Replacements at the interface of a minibinder against a DUF3768 protein

The surface that the binder covered was mostly one helix, lined with small and nonpolar side chains and bordered by strands with accessible backbone groups. It belonged to a DUF3768 domain-containing protein from Alphaproteobacteria.

Target sequence: MAATAYQTVEPGQADYALIGQQNDAFRKGLPEGGEGIIVQTTAIDDMGPSYVAACLAQIVAYDDFTEDNDPHGTREMGFMEIMGRKVWFKIDLYDENYKYGTSAPTDLSKTRRVLTILFPSDY

Starting binder, 64 residues: RPRYNIKDRMTAAEIGRDFALFIQDNKPISEFKEIANSPELLDRLYKRFLVFIERERRRQKRER

Folding the sequences together gives this model.
């Protein structure tokens, strides 16, 4: 093994599998998902509290990630049906102040998650 | 720290969050997709939730 093998490991390389594990934990309310918030569009809110709860319950149980809908395995977006309507969730990763995208997506101390519940027309 | 966010005035989102926690506390995860897509099941659970949250509100006021 040549000395250059040690130099082929690049700093800052994304770890999609770990990001996916952290996103799973976040939407399930587990501490391994770090800190963040859950929000919904006005259109989702207008459906009422039972509909919001139905969305949240299915988000916790959601496991329909495929190569087509999640090609990097980050589990950052899901596609559901709630009471006959298509509903999506997406998870965006921000810095500690929710101002910019995170510079360290696997470091939970430097990353804040925002999970948004939306209809496709809100996208 | 209370698991449920009990306030005198709550938004639809806050009520929805507490109701989702009630579902999680009272039903196995294997049922969540069915519950989310059954207006009848969801309505029955919501009525139980309202009774529960009112009892919890009274309990927290007694402890103040």
């Amino acid at each position: 093994m040549a000395a250059t093998a040690y130099q082929t490991v690049e700093p800052g390389q994304a770890d999609y599998a770990l990001i996916g594990q952290q996103n799973d934990a976040f939407r399930k309310g587990l501490p391994e998902g770090g800190e963040g918030i859950i929000v919904q569009t006005t259109a989702i809110d207008d459906m009422g509290p039972s509909y919001v709860a139905a969305c949240l319950a299915q988000i916790v149980a959601y496991d329909d990630f495929t190569e087509d809908n999640d090609p990097h395995g980050t589990r950052e977006m899901g596609f559901m049906e709630i009471m006959g309507r298509k509903v999506w969730f997406k998870i965006d990763l921000y810095d500690e102040n929710y101002k910019y995208g995170t510079s360290a997506p696997t470091d939970l101390s430097k990353t804040r998650r925002v999970l948004t519940i939306l209809f496709p027309s809100d996208y | 720290r209370p698991r449920y966010n009990i306030k005198d005035r709550m938004t639809a989102a806050e009520i929805g969050r507490d109701f989702a926690l009630f579902i999680q506390d009272n039903k196995p995860i294997s049922e969540f997709k069915e519950i989310a897509n059954s207006p009848e099941l969801l309505d029955r659970l919501y009525k139980r939730f309202l009774v529960f949250i009112e009892r919890e509100r009274r309990r927290q006021k007694r402890e103040r």

The binder's first helix lay against target Pro49, Ser50, Ala53 and Leu56. Its second covered target Ala54, Ala57, Gln58, Val60 and Ala61, and its third reached target Ser50 and Met83. All structures and binding outcomes here were computed, and none was measured.

1. Ile35Ser replaced a second-helix residue that only grazed target Met83. With it, the binder was predicted to grip the target far worse than the starting design. No reliable bound structure emerged. Since the isoleucine made so little contact, it may have been supporting the binder's own fold.

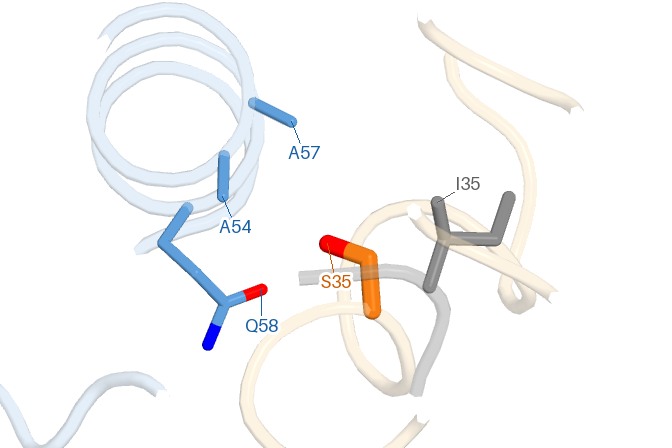
Ile35Ser near target Ala54, Ala57 and Gln58, with the old side chain gray, the new one orange and target residues blue. Dashes in these pictures mark polar contacts in a single prediction; some don't hold up in repeat predictions, and the text doesn't count them.

2. Lys33Arg changed a second-helix lysine that rested on target Gln58. The variant was predicted to perform far worse than the starting design. Arg33 formed a salt bridge with target Asp64, and binder Ala12 met target Pro49, gains that left the loss unexplained.

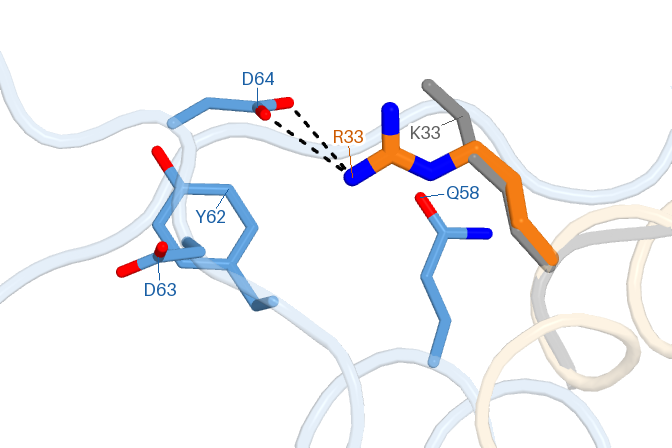
Lys33Arg with target Gln58 and Asp64.

3. Ala13Leu enlarged a first-helix residue in faint contact with target Gln40 and Asp45. The computed effect on binding was strongly negative. The binder could not be placed with confidence, perhaps because this polar spot accommodated a bulky hydrocarbon poorly.

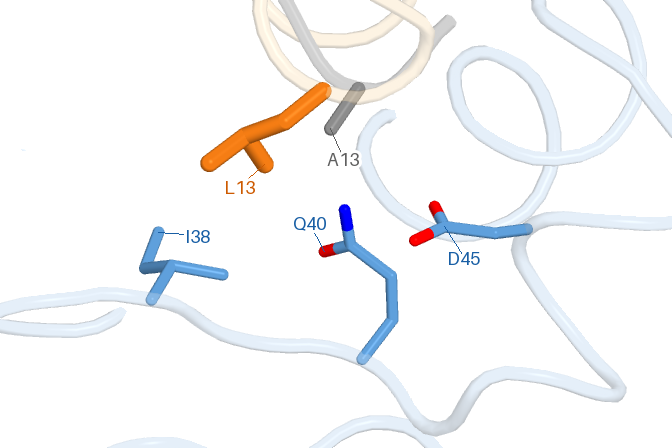
Ala13Leu laid onto the earlier pose, with target Ile38, Gln40 and Asp45.

4. Ala36Ile+Asn37Glu altered the second helix, where the alanine sat against target Ala54 and the asparagine hydrogen-bonded to the backbone of target Glu81 and Met83. Relative to the start, the pair sharply lowered predicted affinity and gave no dependable pose. Crowding by isoleucine or loss of the amide's hydrogen-bond donor could have been responsible.

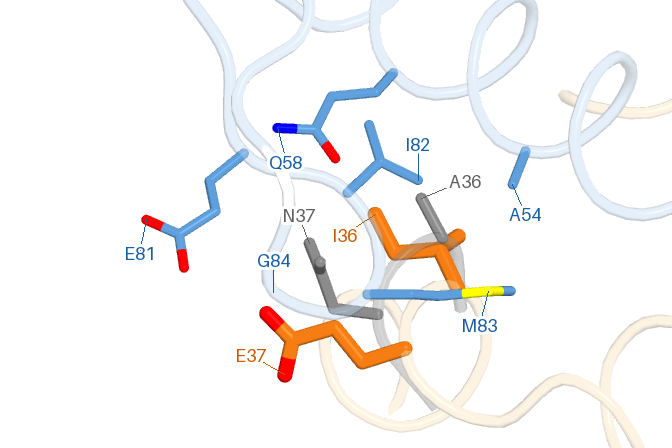
Ala36Ile+Asn37Glu with target Ala54, Glu81 and Met83.

5. Phe32Tyr+Lys33Arg changed the ring covering target Ala57, Val60 and Ala61, along with the lysine on target Gln58. The variant was modelled to bind far worse than the start. Tyr32 kept only target Ala61, and Arg33 scarcely reached Gln58. A hydroxyl may have suited that nonpolar patch poorly, but Lys33Arg had already been costly alone.

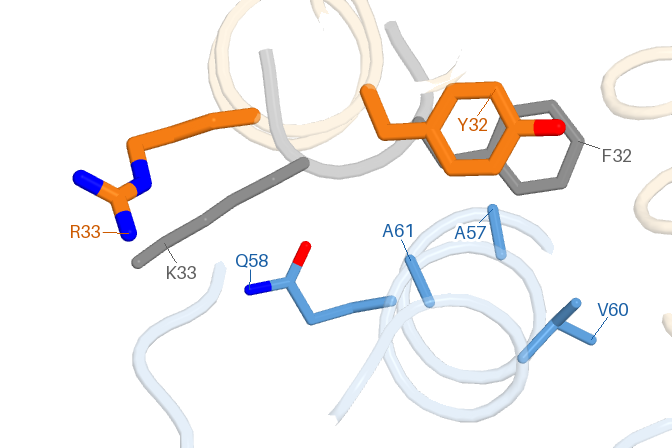
Phe32Tyr+Lys33Arg with target Ala57, Gln58, Val60 and Ala61.

6. Ile29Glu put a charge where the second helix leaned on target Val60 and Ala61. The prediction was that binding would be improved, and this became the best design so far. Glu29 kept both contacts and added a salt bridge to target Lys28. The site probably suited a side chain with both carbon for packing and a polar tip.

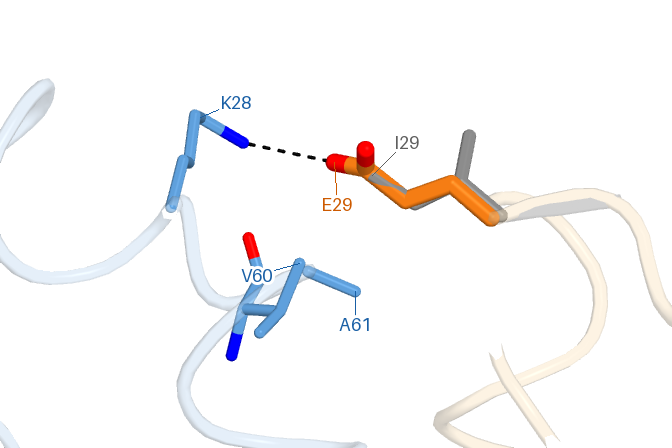
Ile29Glu with target Lys28, Val60 and Ala61.

7. Asn37Gln, made on the Glu29 design, lengthened the amide that bonded to the backbone of target Glu81 and Met83. With it, the binder's predicted grip was far weaker, and no convincing complex was found. In this setting, the extra methylene may have pushed the amide out of register.

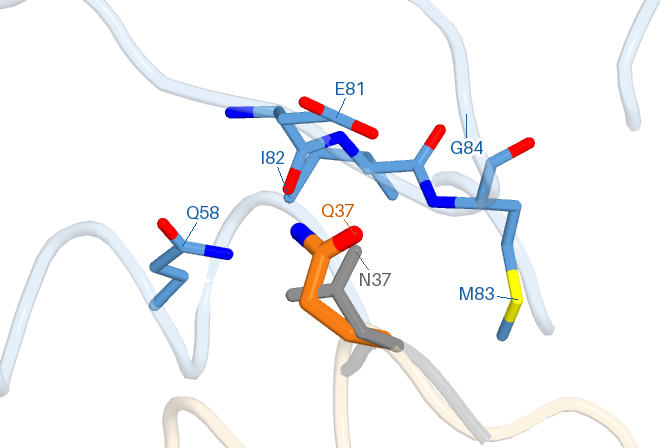
Asn37Gln laid onto the earlier pose, with target Gln58, Glu81 and Met83.

8. Ile23Tyr replaced a first-helix residue that brushed target Ala53 and Ala57. The variant was computed to perform far worse than the best design so far. Its placement was uncertain, possibly because the large ring did not fit between the helices.

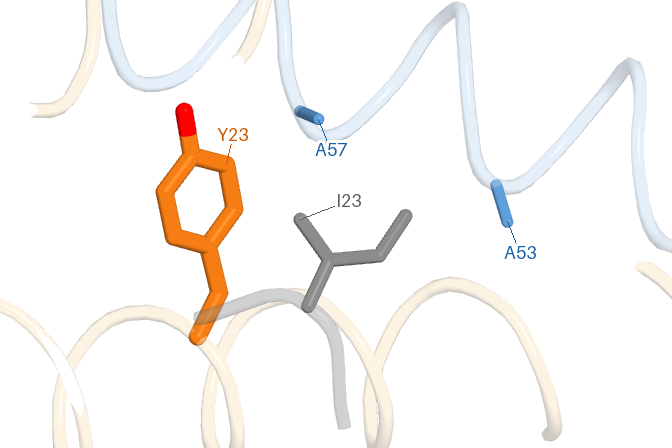
Ile23Tyr with target Ala53 and Ala57.

9. Ala13Gly+Arg17Gln changed two lightly engaged first-helix residues, the alanine near target Gln40 and Asp45 and the arginine near target Leu56. The variant was predicted to bind better, and both replacements were carried forward with Glu29. Gln17 hydrogen-bonded to the backbone of target Ile38 and lay against Ile38 and Leu56, while Gly13 made only faint contacts. Binder Ala12 gained target Gly48, and binder Asn37 lost its bond to target Glu81. Glycine may have made room for the glutamine to reach the strand, although neither was tested alone.

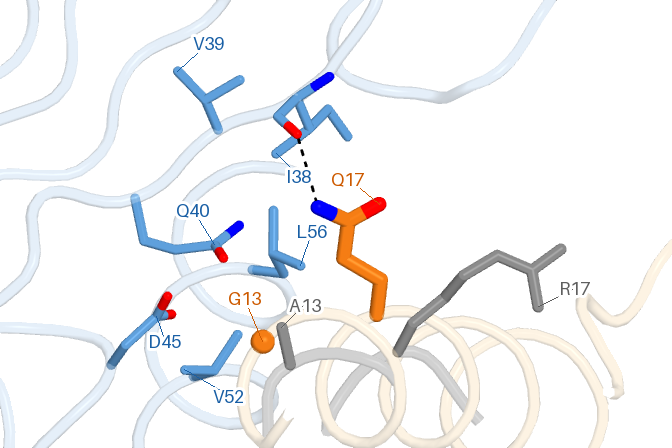
Ala13Gly+Arg17Gln with target Ile38, Gln40, Asp45 and Leu56.

10. Lys33Pro removed the lysine lying on target Gln58. Predicted affinity stayed about level with the best design so far, and the replacement was not kept. Pro33 touched target Ala61 while binder Phe32 lost that contact, which may have been an even trade.

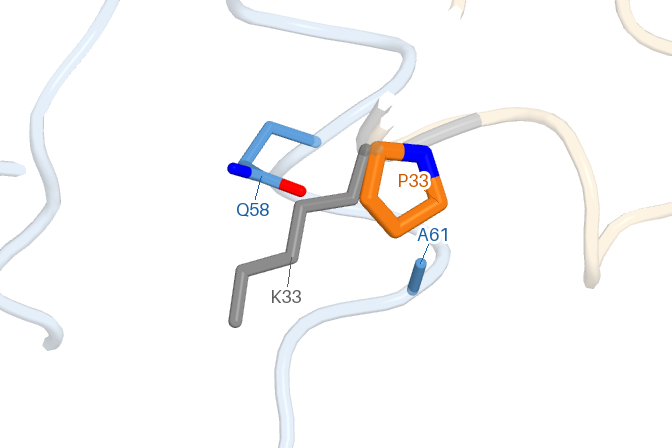
Lys33Pro with target Gln58 and Ala61.

11. Gly13Arg+Gln17Glu replaced the glycine skimming target Gln40, Asp45 and Val52, and the glutamine engaging target Ile38 and Leu56. The modelled effect on binding was strongly negative. Arg13 lay against target Gln40 and formed a salt bridge with Asp45, but Glu17 lost Ile38 and hardly reached Leu56. A carboxylate cannot donate a hydrogen bond as an amide can, and the new salt bridge apparently did not compensate.

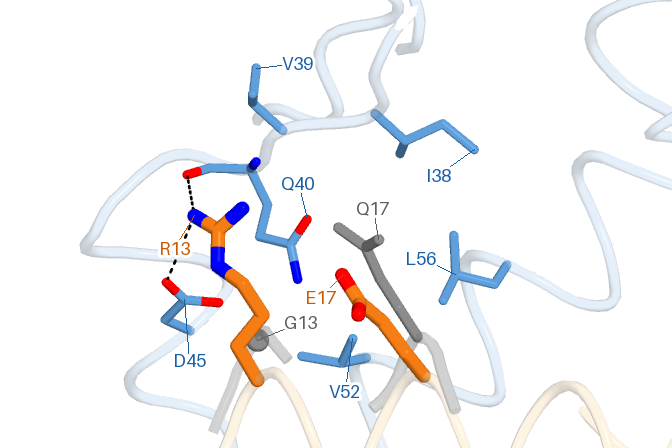
Gly13Arg+Gln17Glu with target Ile38, Gln40, Asp45 and Leu56.

12. Phe32Ile+Tyr46Phe changed the ring over target Ala57, Val60 and Ala61, and a third-helix tyrosine on target Pro49. Binding was expected to be badly compromised. Phe46 still met Pro49, but binder Ile32 and Glu29 both lacked contact with target Val60, and the salt bridge to target Lys28 disappeared. These losses suggested a loosened second helix, though the missing tyrosine hydroxyl could also have mattered.

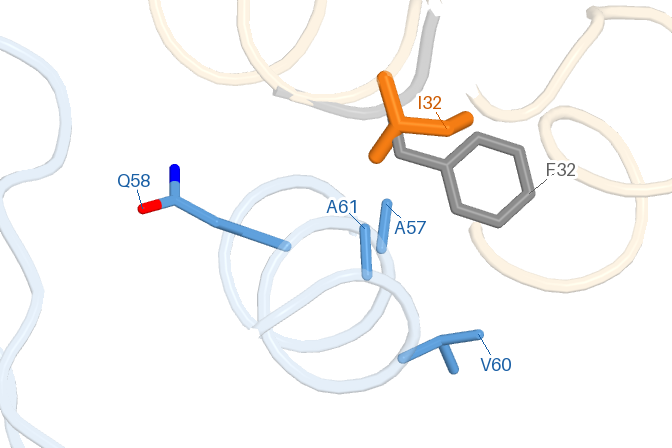
Phe32Ile with target Ala57, Val60 and Ala61.

13. Asn37Gln was tried again, now with the asparagine bonded only to the backbone of target Met83. This time the binder was predicted to grip about as well as the best design so far, and Asn37 stayed. Gln37 hydrogen-bonded to target Gln58 and to the backbone of Glu81 and Met83, for no net benefit. The contrast with design 7 suggested that Gly13 and Gln17 together had made the interface more tolerant.

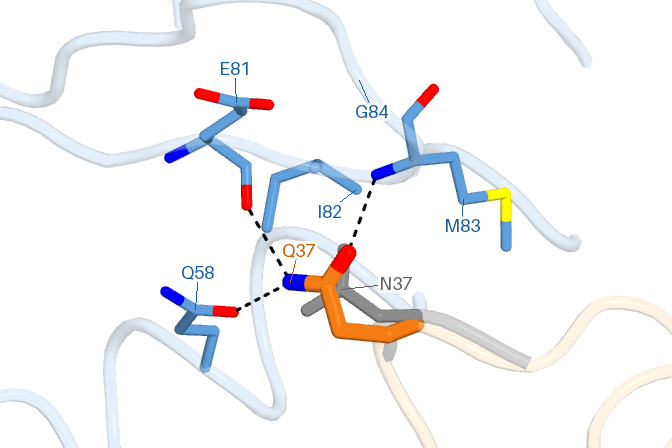
Asn37Gln with target Gln58, Glu81 and Met83.

14. Glu29Phe+Phe32Ile replaced the glutamate paired with target Lys28 and the ring on target Ala57, both of which also covered target Val60 and Ala61. The variant was predicted to perform far worse than the best design so far. Phe29 kept the packing without the salt bridge, and Ile32 touched only Ala57, although the backbone of binder Gly13 gained a hydrogen bond to target Asp45. As in design 12, losing the ring at position 32 was a plausible but unproven cause.

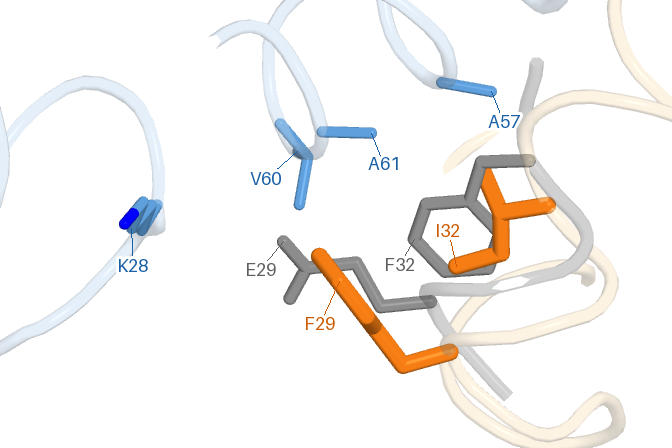
Glu29Phe+Phe32Ile with target Lys28, Ala57, Val60 and Ala61.

15. Gly13His added a side chain where the glycine just reached target Gln40, Asp45 and Val52. The variant was computed to bind worse. His13 packed against target Ile38 and Gln40, hydrogen-bonding to Gln40 and to the Ile38 backbone, while binder Gln17 lost its hold on Ile38. The histidine seemed to compete with the glutamine for the same piece of strand.

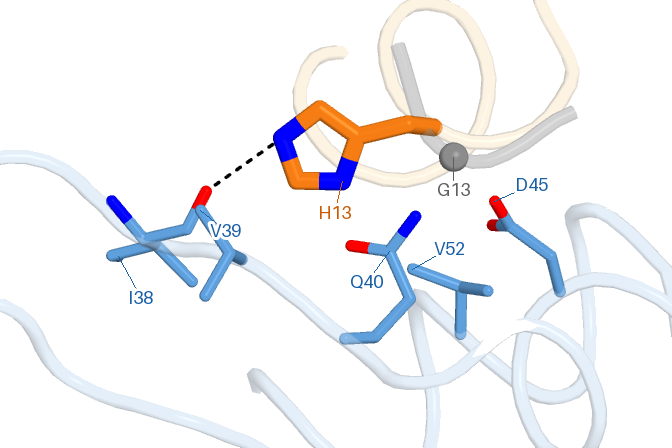
Gly13His with target Ile38, Gln40 and Asp45.

16. Ile23Val+Glu29Asp shortened both the isoleucine grazing target Ala53 and the glutamate on target Lys28, Val60 and Ala61. Predicted affinity fell far below that of the best design so far. Neither new residue held a consistent contact with the target, so lost reach at either position may have been the cause.

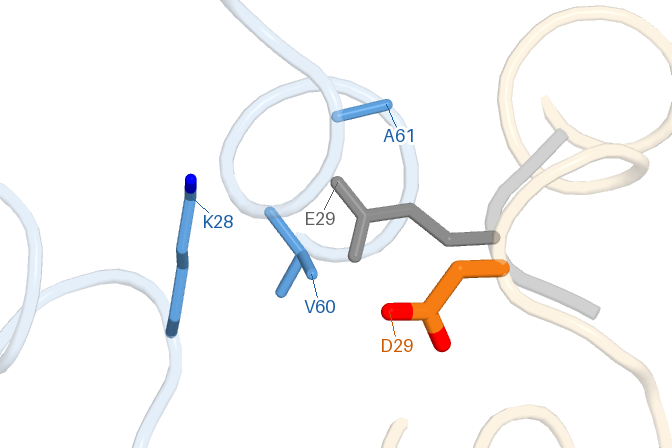
Glu29Asp with target Lys28, Val60 and Ala61.

17. Ala12Ser+Phe19Pro changed the alanine on target Gly48 and the phenylalanine on target Ser50 and Ala53. The predicted effect on binding was strongly negative, with no trustworthy pose. Proline removed a broad packing surface and probably disturbed the first helix, though the serine's share was unknown.

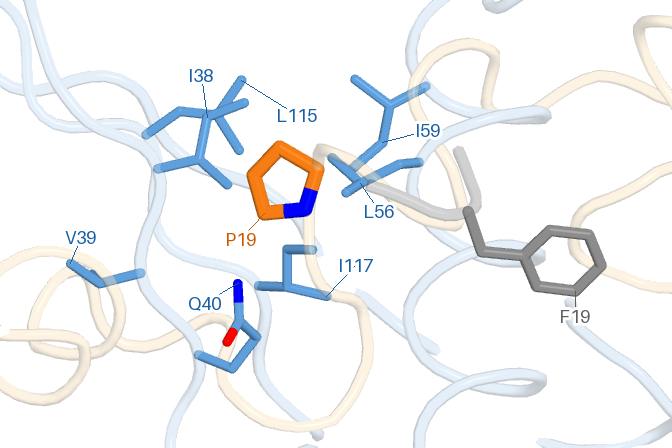
Phe19Pro laid onto the earlier pose, with target Ile38, Gln40 and Leu56.

18. Glu29Thr replaced the glutamate that bridged to target Lys28 and rested on Val60 and Ala61. Binding was expected to be essentially unchanged, and Glu29 was retained. Thr29 touched only target Ala61, so the salt bridge appeared dispensable. The gain in design 6 may have owed as much to placing a polar group at the interface's edge as to pairing charges.

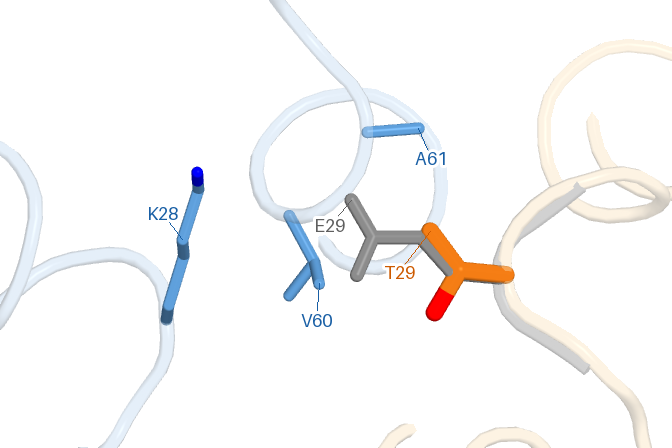
Glu29Thr with target Lys28, Val60 and Ala61.

19. Phe19Ile+Asn37Tyr replaced the ring on target Ser50 and Ala53 and the amide bonded to the backbone of target Met83. The variant was predicted to bind far worse and could not be positioned reliably. Poorer packing by isoleucine or the bulk of tyrosine could each have accounted for this.

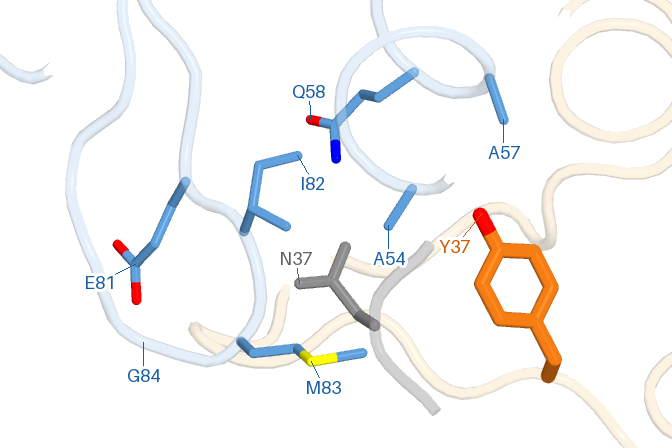
Asn37Tyr laid onto the earlier pose, with target Gln58, Glu81 and Met83.

The best design overall was design 9, which carried Ala13Gly+Arg17Gln+Ile29Glu and was predicted to bind far better than the start, with a confidently modelled interface.

Final sequence: RPRYNIKDRMTAGEIGQDFALFIQDNKPESEFKEIANSPELLDRLYKRFLVFIERERRRQKRER

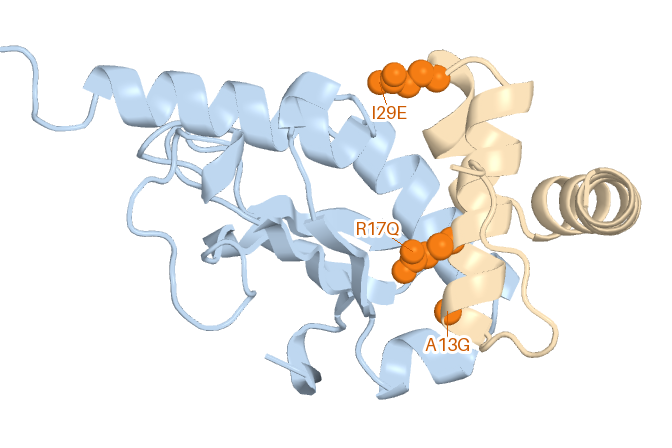
The final complex, with the target pale blue, the binder pale orange and side chains that differ from the start as orange spheres.

The predictions favored a binder that covered the target's helix with nonpolar side chains: Phe19 over target Ser50 and Ala53, and Phe32 over target Ala57, Val60 and Ala61. Binder Ala12, Ile15, Ala20, Ala36, Pro39, Leu42 and Tyr46 filled in around them. Every design that changed either phenylalanine fared far worse, although each carried a second replacement.

At the edges, they favored polar groups of suitable reach: Gln17 on the backbone of target Ile38, with tiny Gly13 a turn away, an amide at binder position 37 on the backbone of target Met83, with asparagine the safer choice, and glutamate or threonine at position 29. They argued against larger residues at binder position 13, tyrosine at 23, arginine at 33 and serine at 35. An added salt bridge or hydrogen bond did not by itself mean better predicted binding, especially when an existing contact was lost along the way.